Scientist: The target is a DUF2442 domain-containing protein from Desulfosporosinus.

Target sequence: MLFDVIEVEPLNNYKILITFENSEKKIFDVSTLINSRPRWQELKNIELFNTVKVWEGTVRWIDGQDICPKWLYDEGENYEV

Starting antibody Fv, numbered sequentially along each chain: VH: EVQLQQSGAELVKPGASVKLSCKASGYNFLYHLMYWVKQRPGQGPEWIGEINPYRGTAKFNEKFKSKATLTVDKSSSTAYIQLSSLTSEDSAVYYCSSDAVNVKYGPYLHYWGQGTTLTVSS VL: DVVMTQTPKFLLVSAGDRVTITCKASQSVNGWVAWYQQKPGQSPKLLIYYASKRATGVPDRFTGSGYGTDFTFTISAVQAEDLAVYFCQQQRSDPWTFGGGTKLEIK

Predicted complex (target, then binder):
């Protein structure tokens, strides 16, 4: 079952903390995308990186960069309290 | 504190154009989308579109694509909606709304301007 | 466009009554429904987001539930200050769409 993202918080070192609708939390490292794609390199600017928000079940930055929820779930590292 | 201060009421004739403003304060204007919403009396709101103030690019509800133009002035932290070829169907209250909220909860329409009443009368 | 069918359109109740308002979406919107209160002469105020989460400062008498197509908003004990129009909104599919509203009056 594909879980929607319902919360996101930008962290240091180009990471994001993601909460899925099933209450699981994961940390996803965006630096690989930032370093490998031209439109993603703009997110090296921390002000732009911090624009990440939840949008229609996934995460999106103000300029429209988004990440598939399945990718976030499958590649994210589990976050434990 | 976040504030969205909208321009005053307008009375215009059919066929004219009007430009309404929304001045933002209390947050970083460039890094949050600005939304525009139309509400006729006794009806639910309708989403018109959004503008990215950082790039000045807009996205529209298809229903409003030929009616509305969205712009910003970055130096004054002000968003604008221009409505063209006005008819009585355009008479409504127009709201700006910002997604400047705690990122933890996503881009909800938490902050609203006070609204601008547009009356199109022959 | 996702149609949000909101019922009832009008409610006349007494203080202390329980109020229930429903919205039905024409297709699944998962949990992406918000509820707004609009008092006379005012702009909308967000009460509930993601179907059931209360916005900051919203009293606990306001609750929401639902997932998919059927959504419910409840005021457990209505107060005189709750006189308003209430709207649902979906945020799953563009364009974002609102219900037609429920006007709540207190006698």
């Amino acid at each position: 079952m594909l879980f929607d993202v319902i919360e996101v918080e930008p962290l240091n070192n180009y990471k994001i903390l993601i909460t899925f609708e099933n209450s699981e939390k994961k940390i996803f490292d965006v630096s690989t995308l930032i370093n490998s794609r031209p439109r993603w390199q703009e997110l090296k600017n921390i002000e732009l990186f911090n624009t990440v928000k939840v949008w229609e079940g996934t995460v999106r930055w103000i300029d429209g960069q988004d990440i598939c929820p399945k990718w976030l779930y499958d590649e994210g590292e589990n976050y434990e309290v | 504190e976040v504030q969205l201060q909208q321009s005053g009421a307008e009375l215009v004739k059919p066929g004219a154009s009007v430009k309404l403003s929304c001045k933002a304060s209390g947050y970083n204007f460039l890094y949050h989308l600005m939304y525009w919403v139309k509400q006729r009396p006794g009806q639910g709101p309708e989403w018109i579109g959004e503008i990215n103030p950082y790039r000045g690019t807009a996205k529209f509800n298809e229903k409003f694509k030929s009616k509305a133009t969205l712009t910003v002035d970055k130096s004054s932290s002000t968003a604008y909606i221009q409505l063209s070829s006005l008819t009585s169907e355009d008479s409504a209250v127009y709201y700006c709304s910002s997604d400047a909220v705690n990122v933890k909860y996503g881009p909800y329409l938490h902050y609203w301007g006070q609204g601008t009443t547009l009356t199109v009368s022959s | 466009d996702v149609v949000m069918t909101q019922t009832p359109k009008f409610l006349l109740v007494s203080a202390g009554d329980r109020v229930t308002i429903t919205c039905k979406a024409s297709q699944s919107v998962n949990g992406w429904v918000a509820w707004y209160q609009q008092k006379p002469g005012q702009s909308p105020k967000l009460l509930i987001y993601y179907a059931s989460k209360r916005a900051t400062g919203v009293p606990d008498r306001f609750t929401g539930s639902g997932y998919g197509t059927d959504f419910t908003f409840t005021i457990s004990a209505v107060q005189a200050e709750d006189l308003a129009v209430y709207f649902c909104q979906q945020q799953r599919s563009d364009p974002w769409t609102f219900g037609g509203g429920t006007k709540l009056e207190i006698k």

Every structure and binding effect here is a computer prediction, not a measurement.

Is replacing H:tyrosine 105 with arginine, together with L:tryptophan 32 with phenylalanine, harmful or helpful?

Colleague: Helpful, the predictions say, so both stay. In CDR-H3, H:Tyr105 only grazes the target's Glu7, while the long, flexible arginine brushes Val8, Lys53 and Val54. In CDR-L1, L:Phe32 gives up tryptophan's hydrogen bond to the target's Asp4 and its contact with Ile6, but rests against Asp4, Val54, Glu56 and Gly57. This mutant alone can't tell us which replacement matters.

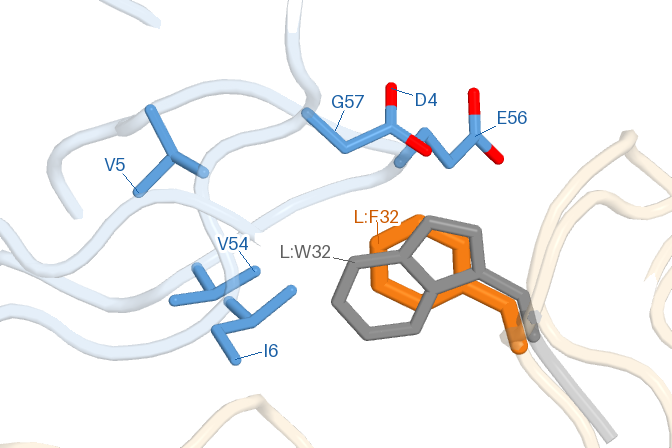
L:tryptophan 32 to phenylalanine near the target's Asp4, Ile6, Val54 and Gly57, with the old side chain gray, the new one orange and target residues blue. Dashes in these pictures mark polar contacts in a single prediction; the text goes by what most predictions agree on, which may be fewer bonds.

Scientist: Should H:glycine 56 to aspartate be avoided?

Colleague: No, it boosts predicted binding and joins the best design so far. Neither residue makes lasting contact with the target, so the effect is probably indirect, perhaps through the shape of CDR-H2. H:Tyr54 gains packing against the target's Ile62 and Asp63, and H:Tyr31 a hydrogen bond to Glu47, although H:Arg55 loses its salt bridge to Glu42.

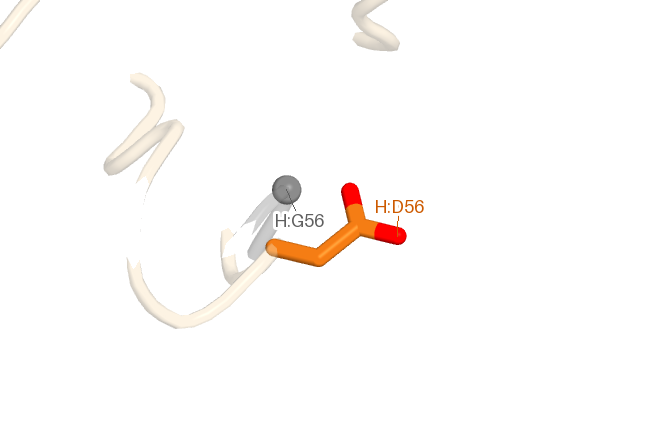
H:glycine 56 to aspartate, with no target residue near enough to show.

Scientist: Would H:tyrosine 54 to methionine plus H:proline 107 to tyrosine make a stronger or a weaker candidate?

Colleague: Weaker, by prediction. H:Met54 keeps the target's Leu48 but lets go of Ile62 and Asp63, which the broad ring also covered. In CDR-H3, H:Pro107 lay against the target's Trp55, whereas tyrosine finds no stable partner. Either loss could be responsible.

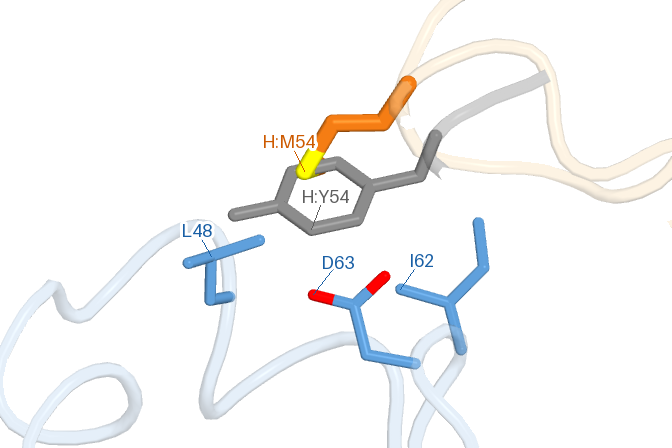
H:tyrosine 54 to methionine beside the target's Leu48, Ile62 and Asp63.

Scientist: Is returning L:phenylalanine 32 to tryptophan harmful or helpful?

Colleague: Neither, going by the prediction, so phenylalanine stays. Tryptophan regains the hydrogen bond to the target's Asp4 and the contact with Ile6, keeps Val54 and loses Gly57. Either ring seems to suit this partly hydrophobic patch, which suggests that H:Arg105 drove the first improvement.

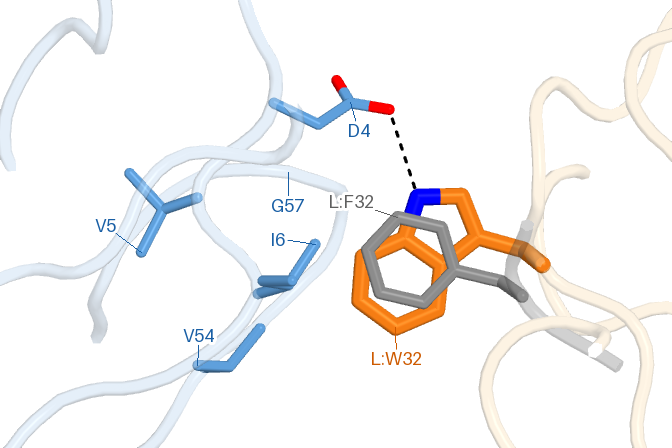
L:phenylalanine 32 to tryptophan among the target's Asp4, Ile6, Val54 and Gly57.

Scientist: Should we avoid combining H:tyrosine 108 to phenylalanine with L:phenylalanine 32 to tyrosine?

Colleague: Yes, predicted binding drops. H:Phe108, in CDR-H3, loses tyrosine's faint contact with the target's Ile6. L:Tyr32 hydrogen-bonds to the backbone of the target's Val5 and Gly57 but stops packing against Asp4 and Val54. Both other rings reach Val54, so that contact may be worth more than the new bonds, though H:Phe108 could also be the cause.

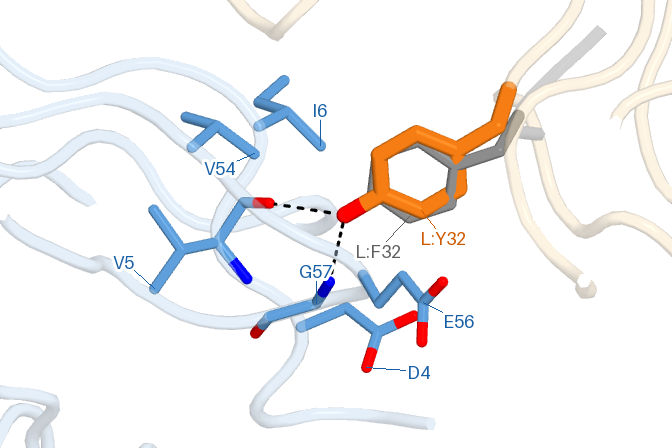
L:phenylalanine 32 to tyrosine near the target's Asp4, Val5, Val54 and Gly57.

Scientist: Is the mutant with H:tyrosine 54 to histidine and H:aspartate 99 to histidine a stronger or a weaker candidate?

Colleague: Much weaker in the model, and the antibody shifts on the target. H:Asp99, in CDR-H3, held the target's Lys53 through a salt bridge and a backbone hydrogen bond; histidine merely leans on it. H:His32 loses its bond to that lysine too. H:His54 keeps the target's Leu48 and hydrogen-bonds to Asp63, but loses Ile62. I suspect the missing negative charge, though this pair doesn't isolate it.

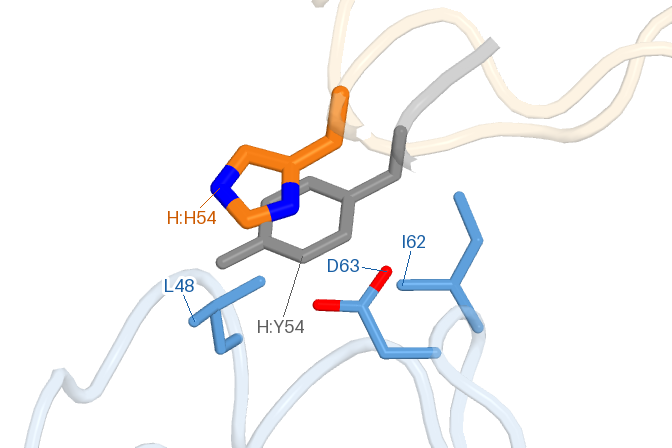
H:tyrosine 54 to histidine beside the target's Leu48, Ile62 and Asp63.

Scientist: Is H:proline 107 to glutamate harmful or helpful?

Colleague: Harmful, as computed. The contact with the target's Trp55 disappears, and glutamate settles on nothing. H:Lys104 gains a salt bridge to the target's Glu9, but H:Arg105 loses Pro10, Lys53 and its backbone pairing with Val54. Proline's rigidity may hold CDR-H3 in shape, which would also fit the mutant with tyrosine here.

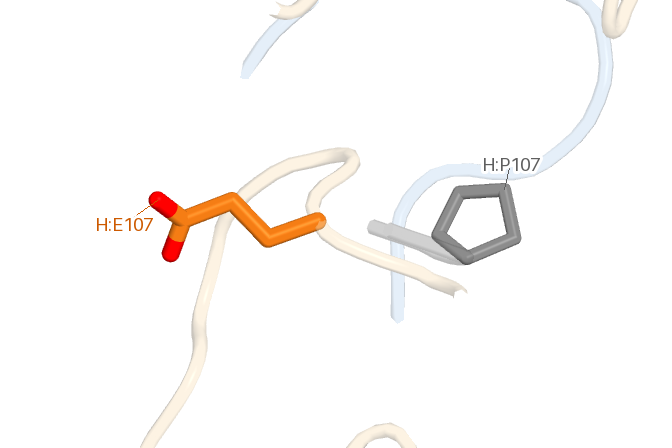
H:proline 107 to glutamate, with the earlier binder overlaid on the new pose and no target residue near enough to show.

Scientist: Should H:aspartate 99 to leucine be avoided?

Colleague: Yes, predicted binding falls sharply, and no reliable bound arrangement emerges. Leucine is similar in size to aspartate but cannot form a salt bridge with the target's Lys53. Together with the histidine mutant, this suggests that the lysine needs a negative partner here.

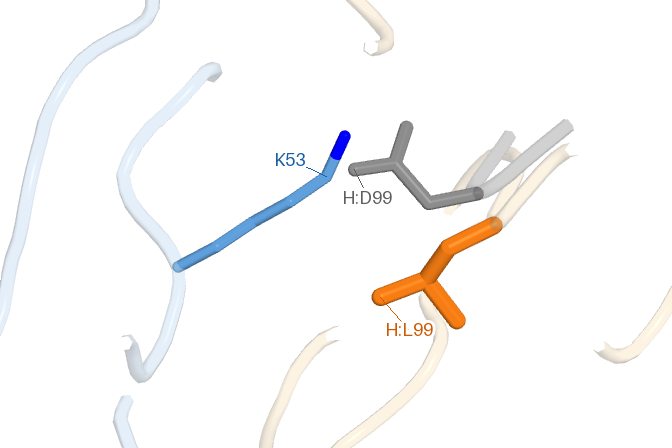
H:aspartate 99 to leucine, overlaid on the earlier design's pose next to the target's Lys53.

Scientist: Would H:tyrosine 54 to glutamate with H:glycine 106 to methionine be stronger or weaker?

Colleague: Far weaker, the model suggests, with no trustworthy pose to inspect. Glutamate would put a negative charge where the ring lay against the target's Asp63. H:Gly106, in CDR-H3, skims the target's Lys53 and Val54, and methionine may not fit there. Repulsion and crowding are both plausible.

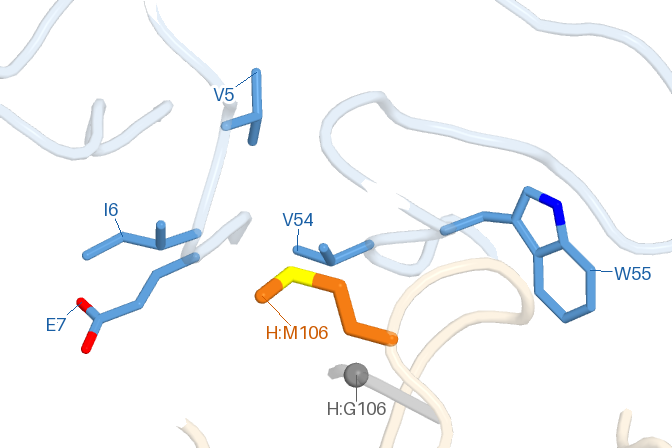
H:glycine 106 to methionine, overlaid on the earlier design's pose near the target's Val5, Ile6, Glu7, Val54 and Trp55.

Scientist: Is H:tyrosine 54 to arginine, along with L:asparagine 30 to histidine, harmful or helpful?

Colleague: Neither, in the predictions, so neither is kept. H:Arg54 retains the target's Leu48 and trades the ring's other packing for salt bridges to Glu42 and Asp63. In CDR-L1, L:His30 preserves the hydrogen bond to the target's Asp4 and also packs against it. Positive charge near those acids may make up for the lost ring, unless the histidine is masking a cost.

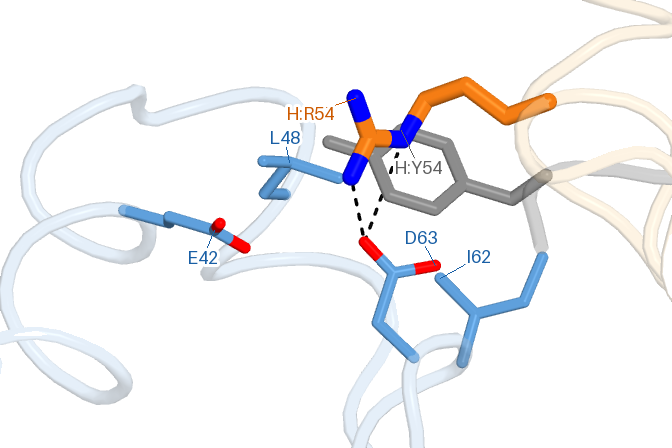
H:tyrosine 54 to arginine among the target's Glu42, Leu48, Ile62 and Asp63.

Scientist: Should H:tyrosine 31 to arginine be avoided?

Colleague: Yes, binding is expected to drop. This CDR-H1 tyrosine lies across the target's helical residues Glu47, Leu48 and Thr51, and hydrogen-bonds to Glu47. Arginine keeps only Thr51 and forms no salt bridge with the glutamate. H:Tyr54 also slips off the target's Ile62 and Asp63. Despite new salt bridges elsewhere, this surface seems to prefer a flat ring.

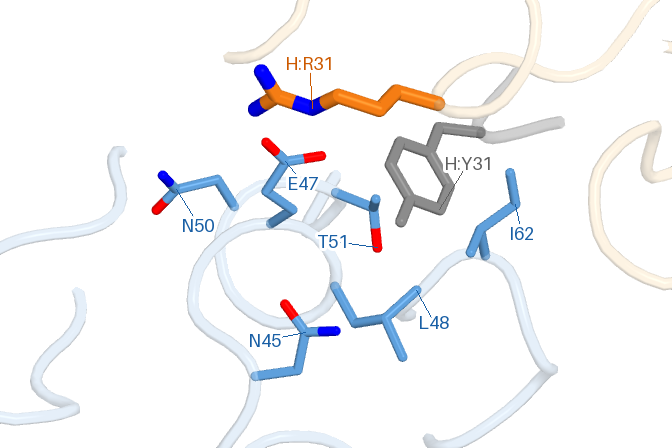
H:tyrosine 31 to arginine near the target's Glu47, Leu48 and Thr51.

Scientist: Would H:asparagine 52 to aspartate plus H:arginine 105 to proline give a stronger or a weaker candidate?

Colleague: A far weaker one, by prediction, and the model cannot place it with confidence. H:Asn52, in CDR-H2, hydrogen-bonds to the backbone of the target's Ile62; aspartate lacks its donor group and brings negative charge near Asp63. In the best design so far, H:Arg105 packs against the target's Val8, Pro10 and Lys53 and bonds to the backbone of Asn50 and Val54. Proline has neither that reach nor a backbone NH. Either replacement might be enough.

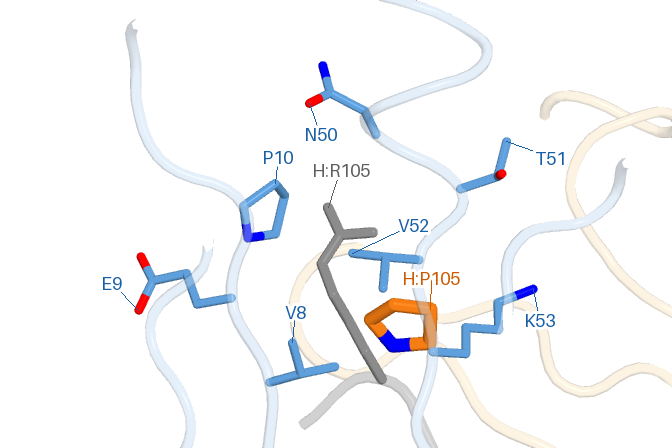
H:arginine 105 to proline, overlaid on the earlier design's pose near the target's Val8, Pro10, Asn50 and Lys53.

Scientist: Is H:leucine 33 to histidine harmful or helpful?

Colleague: Neither, as modelled, so leucine remains. In CDR-H1, histidine keeps the packing against the target's Ile62 and adds packing and a hydrogen bond with Arg60, which H:Tyr35 and H:Glu50 now engage too. These polar contacts may only repay the cost of shedding water.

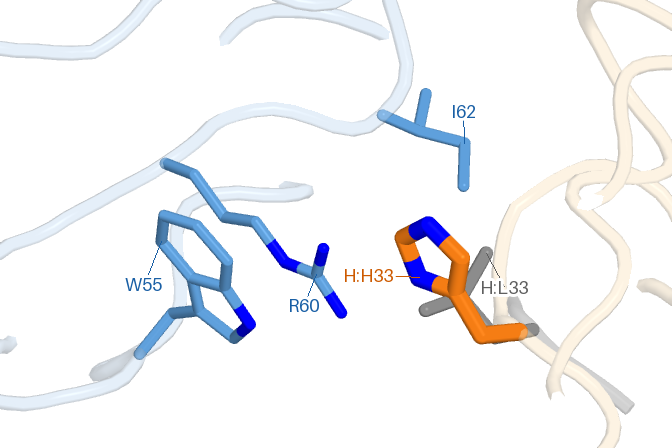
H:leucine 33 to histidine beside the target's Trp55, Arg60 and Ile62.

Scientist: Should L:arginine 92 to isoleucine be avoided?

Colleague: Yes, computed binding drops steeply, leaving no dependable pose. This CDR-L3 arginine forms a salt bridge with the target's Asp4 and a hydrogen bond to the backbone of Glu56. A short hydrophobic side chain can supply neither, so this acidic spot probably relies on the arginine as an anchor.

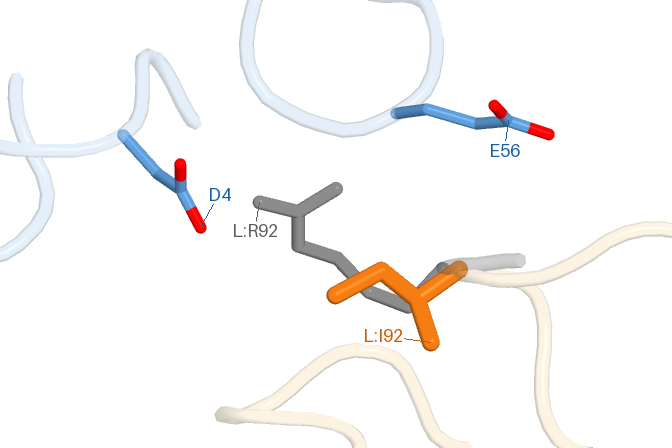
L:arginine 92 to isoleucine, overlaid on the earlier design's pose near the target's Asp4 and Glu56.

Scientist: Would H:asparagine 102 to threonine with L:glutamine 91 to serine be stronger or weaker?

Colleague: Stronger, the predictions indicate, and both enter the best design so far. In CDR-H3, H:Thr102 just brushes the target's Lys53, where asparagine had no lasting contact. In CDR-L3, L:Ser91 loses glutamine's slight contact with the target's Glu56. That explains little, but the smaller residues may let their neighbors settle: H:Arg105 gains a hydrogen bond to the backbone of the target's Val52, and L:Phe32 reaches Ile6. The credit can't be divided.

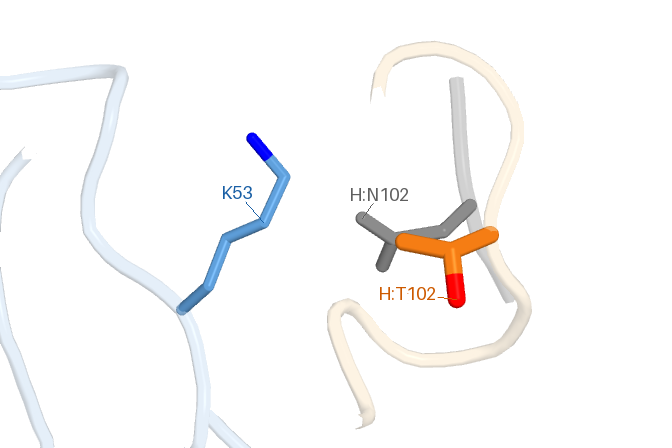
H:asparagine 102 to threonine beside the target's Lys53.

Scientist: Is H:glycine 106 to serine harmful or helpful?

Colleague: Harmful, according to the model. Both residues only graze the target's Val54, but the newly gained contacts with Val52 and Ile6 vanish, even as L:Lys53 finds a salt bridge to the target's Glu7. The loop may need glycine's small size or backbone freedom, which would fit the methionine mutant too.

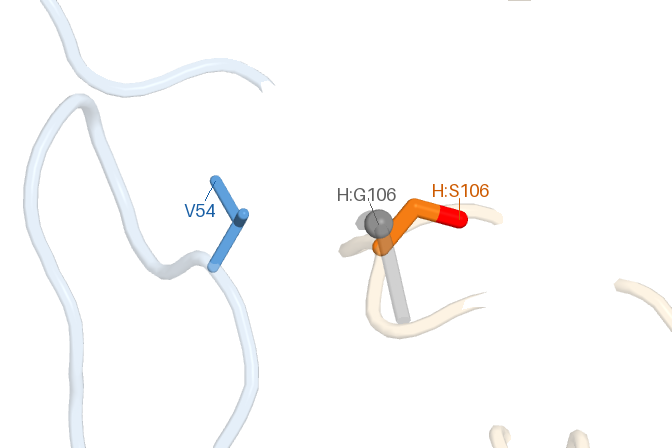
H:glycine 106 to serine next to the target's Val54.

Scientist: Which design comes out best overall?

Colleague: The one carrying H:Asp56, H:Thr102, H:Arg105, L:Phe32 and L:Ser91. It is predicted to bind far better than the starting antibody, and its interface is modelled with confidence.

Its sequence is: VH: EVQLQQSGAELVKPGASVKLSCKASGYNFLYHLMYWVKQRPGQGPEWIGEINPYRDTAKFNEKFKSKATLTVDKSSSTAYIQLSSLTSEDSAVYYCSSDAVTVKRGPYLHYWGQGTTLTVSS VL: DVVMTQTPKFLLVSAGDRVTITCKASQSVNGFVAWYQQKPGQSPKLLIYYASKRATGVPDRFTGSGYGTDFTFTISAVQAEDLAVYFCQQSRSDPWTFGGGTKLEIK

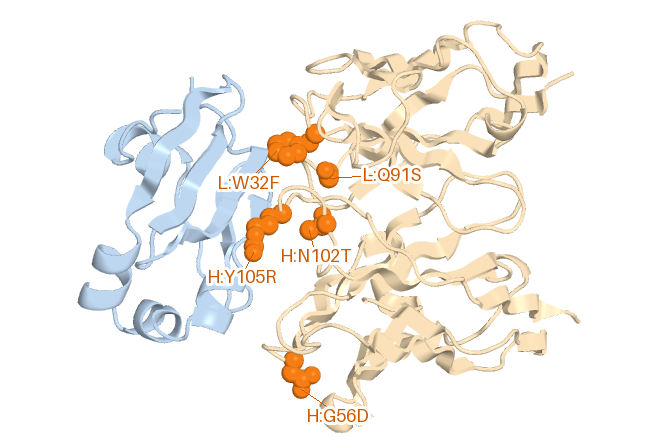
The final complex, with the target pale blue, the binder pale orange and side chains that differ from the start as orange spheres.

Scientist: So what does this target want from a binder?

Colleague: The predictions favor opposite charges at two anchors: H:Asp99 for the target's Lys53, and L:Arg92 for its Asp4. They favor the long H:Arg105 along the target's backbone from Asn50 to Val54, with H:Gly106 and H:Pro107 apparently shaping that loop.

They also favor rings on the partly hydrophobic surfaces: H:Tyr31 against the target's Glu47, Leu48 and Thr51, H:Tyr54 over Leu48 and Ile62, and phenylalanine or tryptophan at L:32 against Val54. Arginine may serve at H:54, and histidine at H:33. H:Asp56 seems to help indirectly, as does the pairing of H:Thr102 with L:Ser91.

They argue against hydrophobic replacements at the charged anchors, arginine at H:31, and disturbing the glycine and proline in CDR-H3. Less certainly, they discourage acids at H:52 or H:54, near the target's Asp63. Extra hydrogen bonds and salt bridges don't by themselves improve predicted binding, especially when existing packing is lost.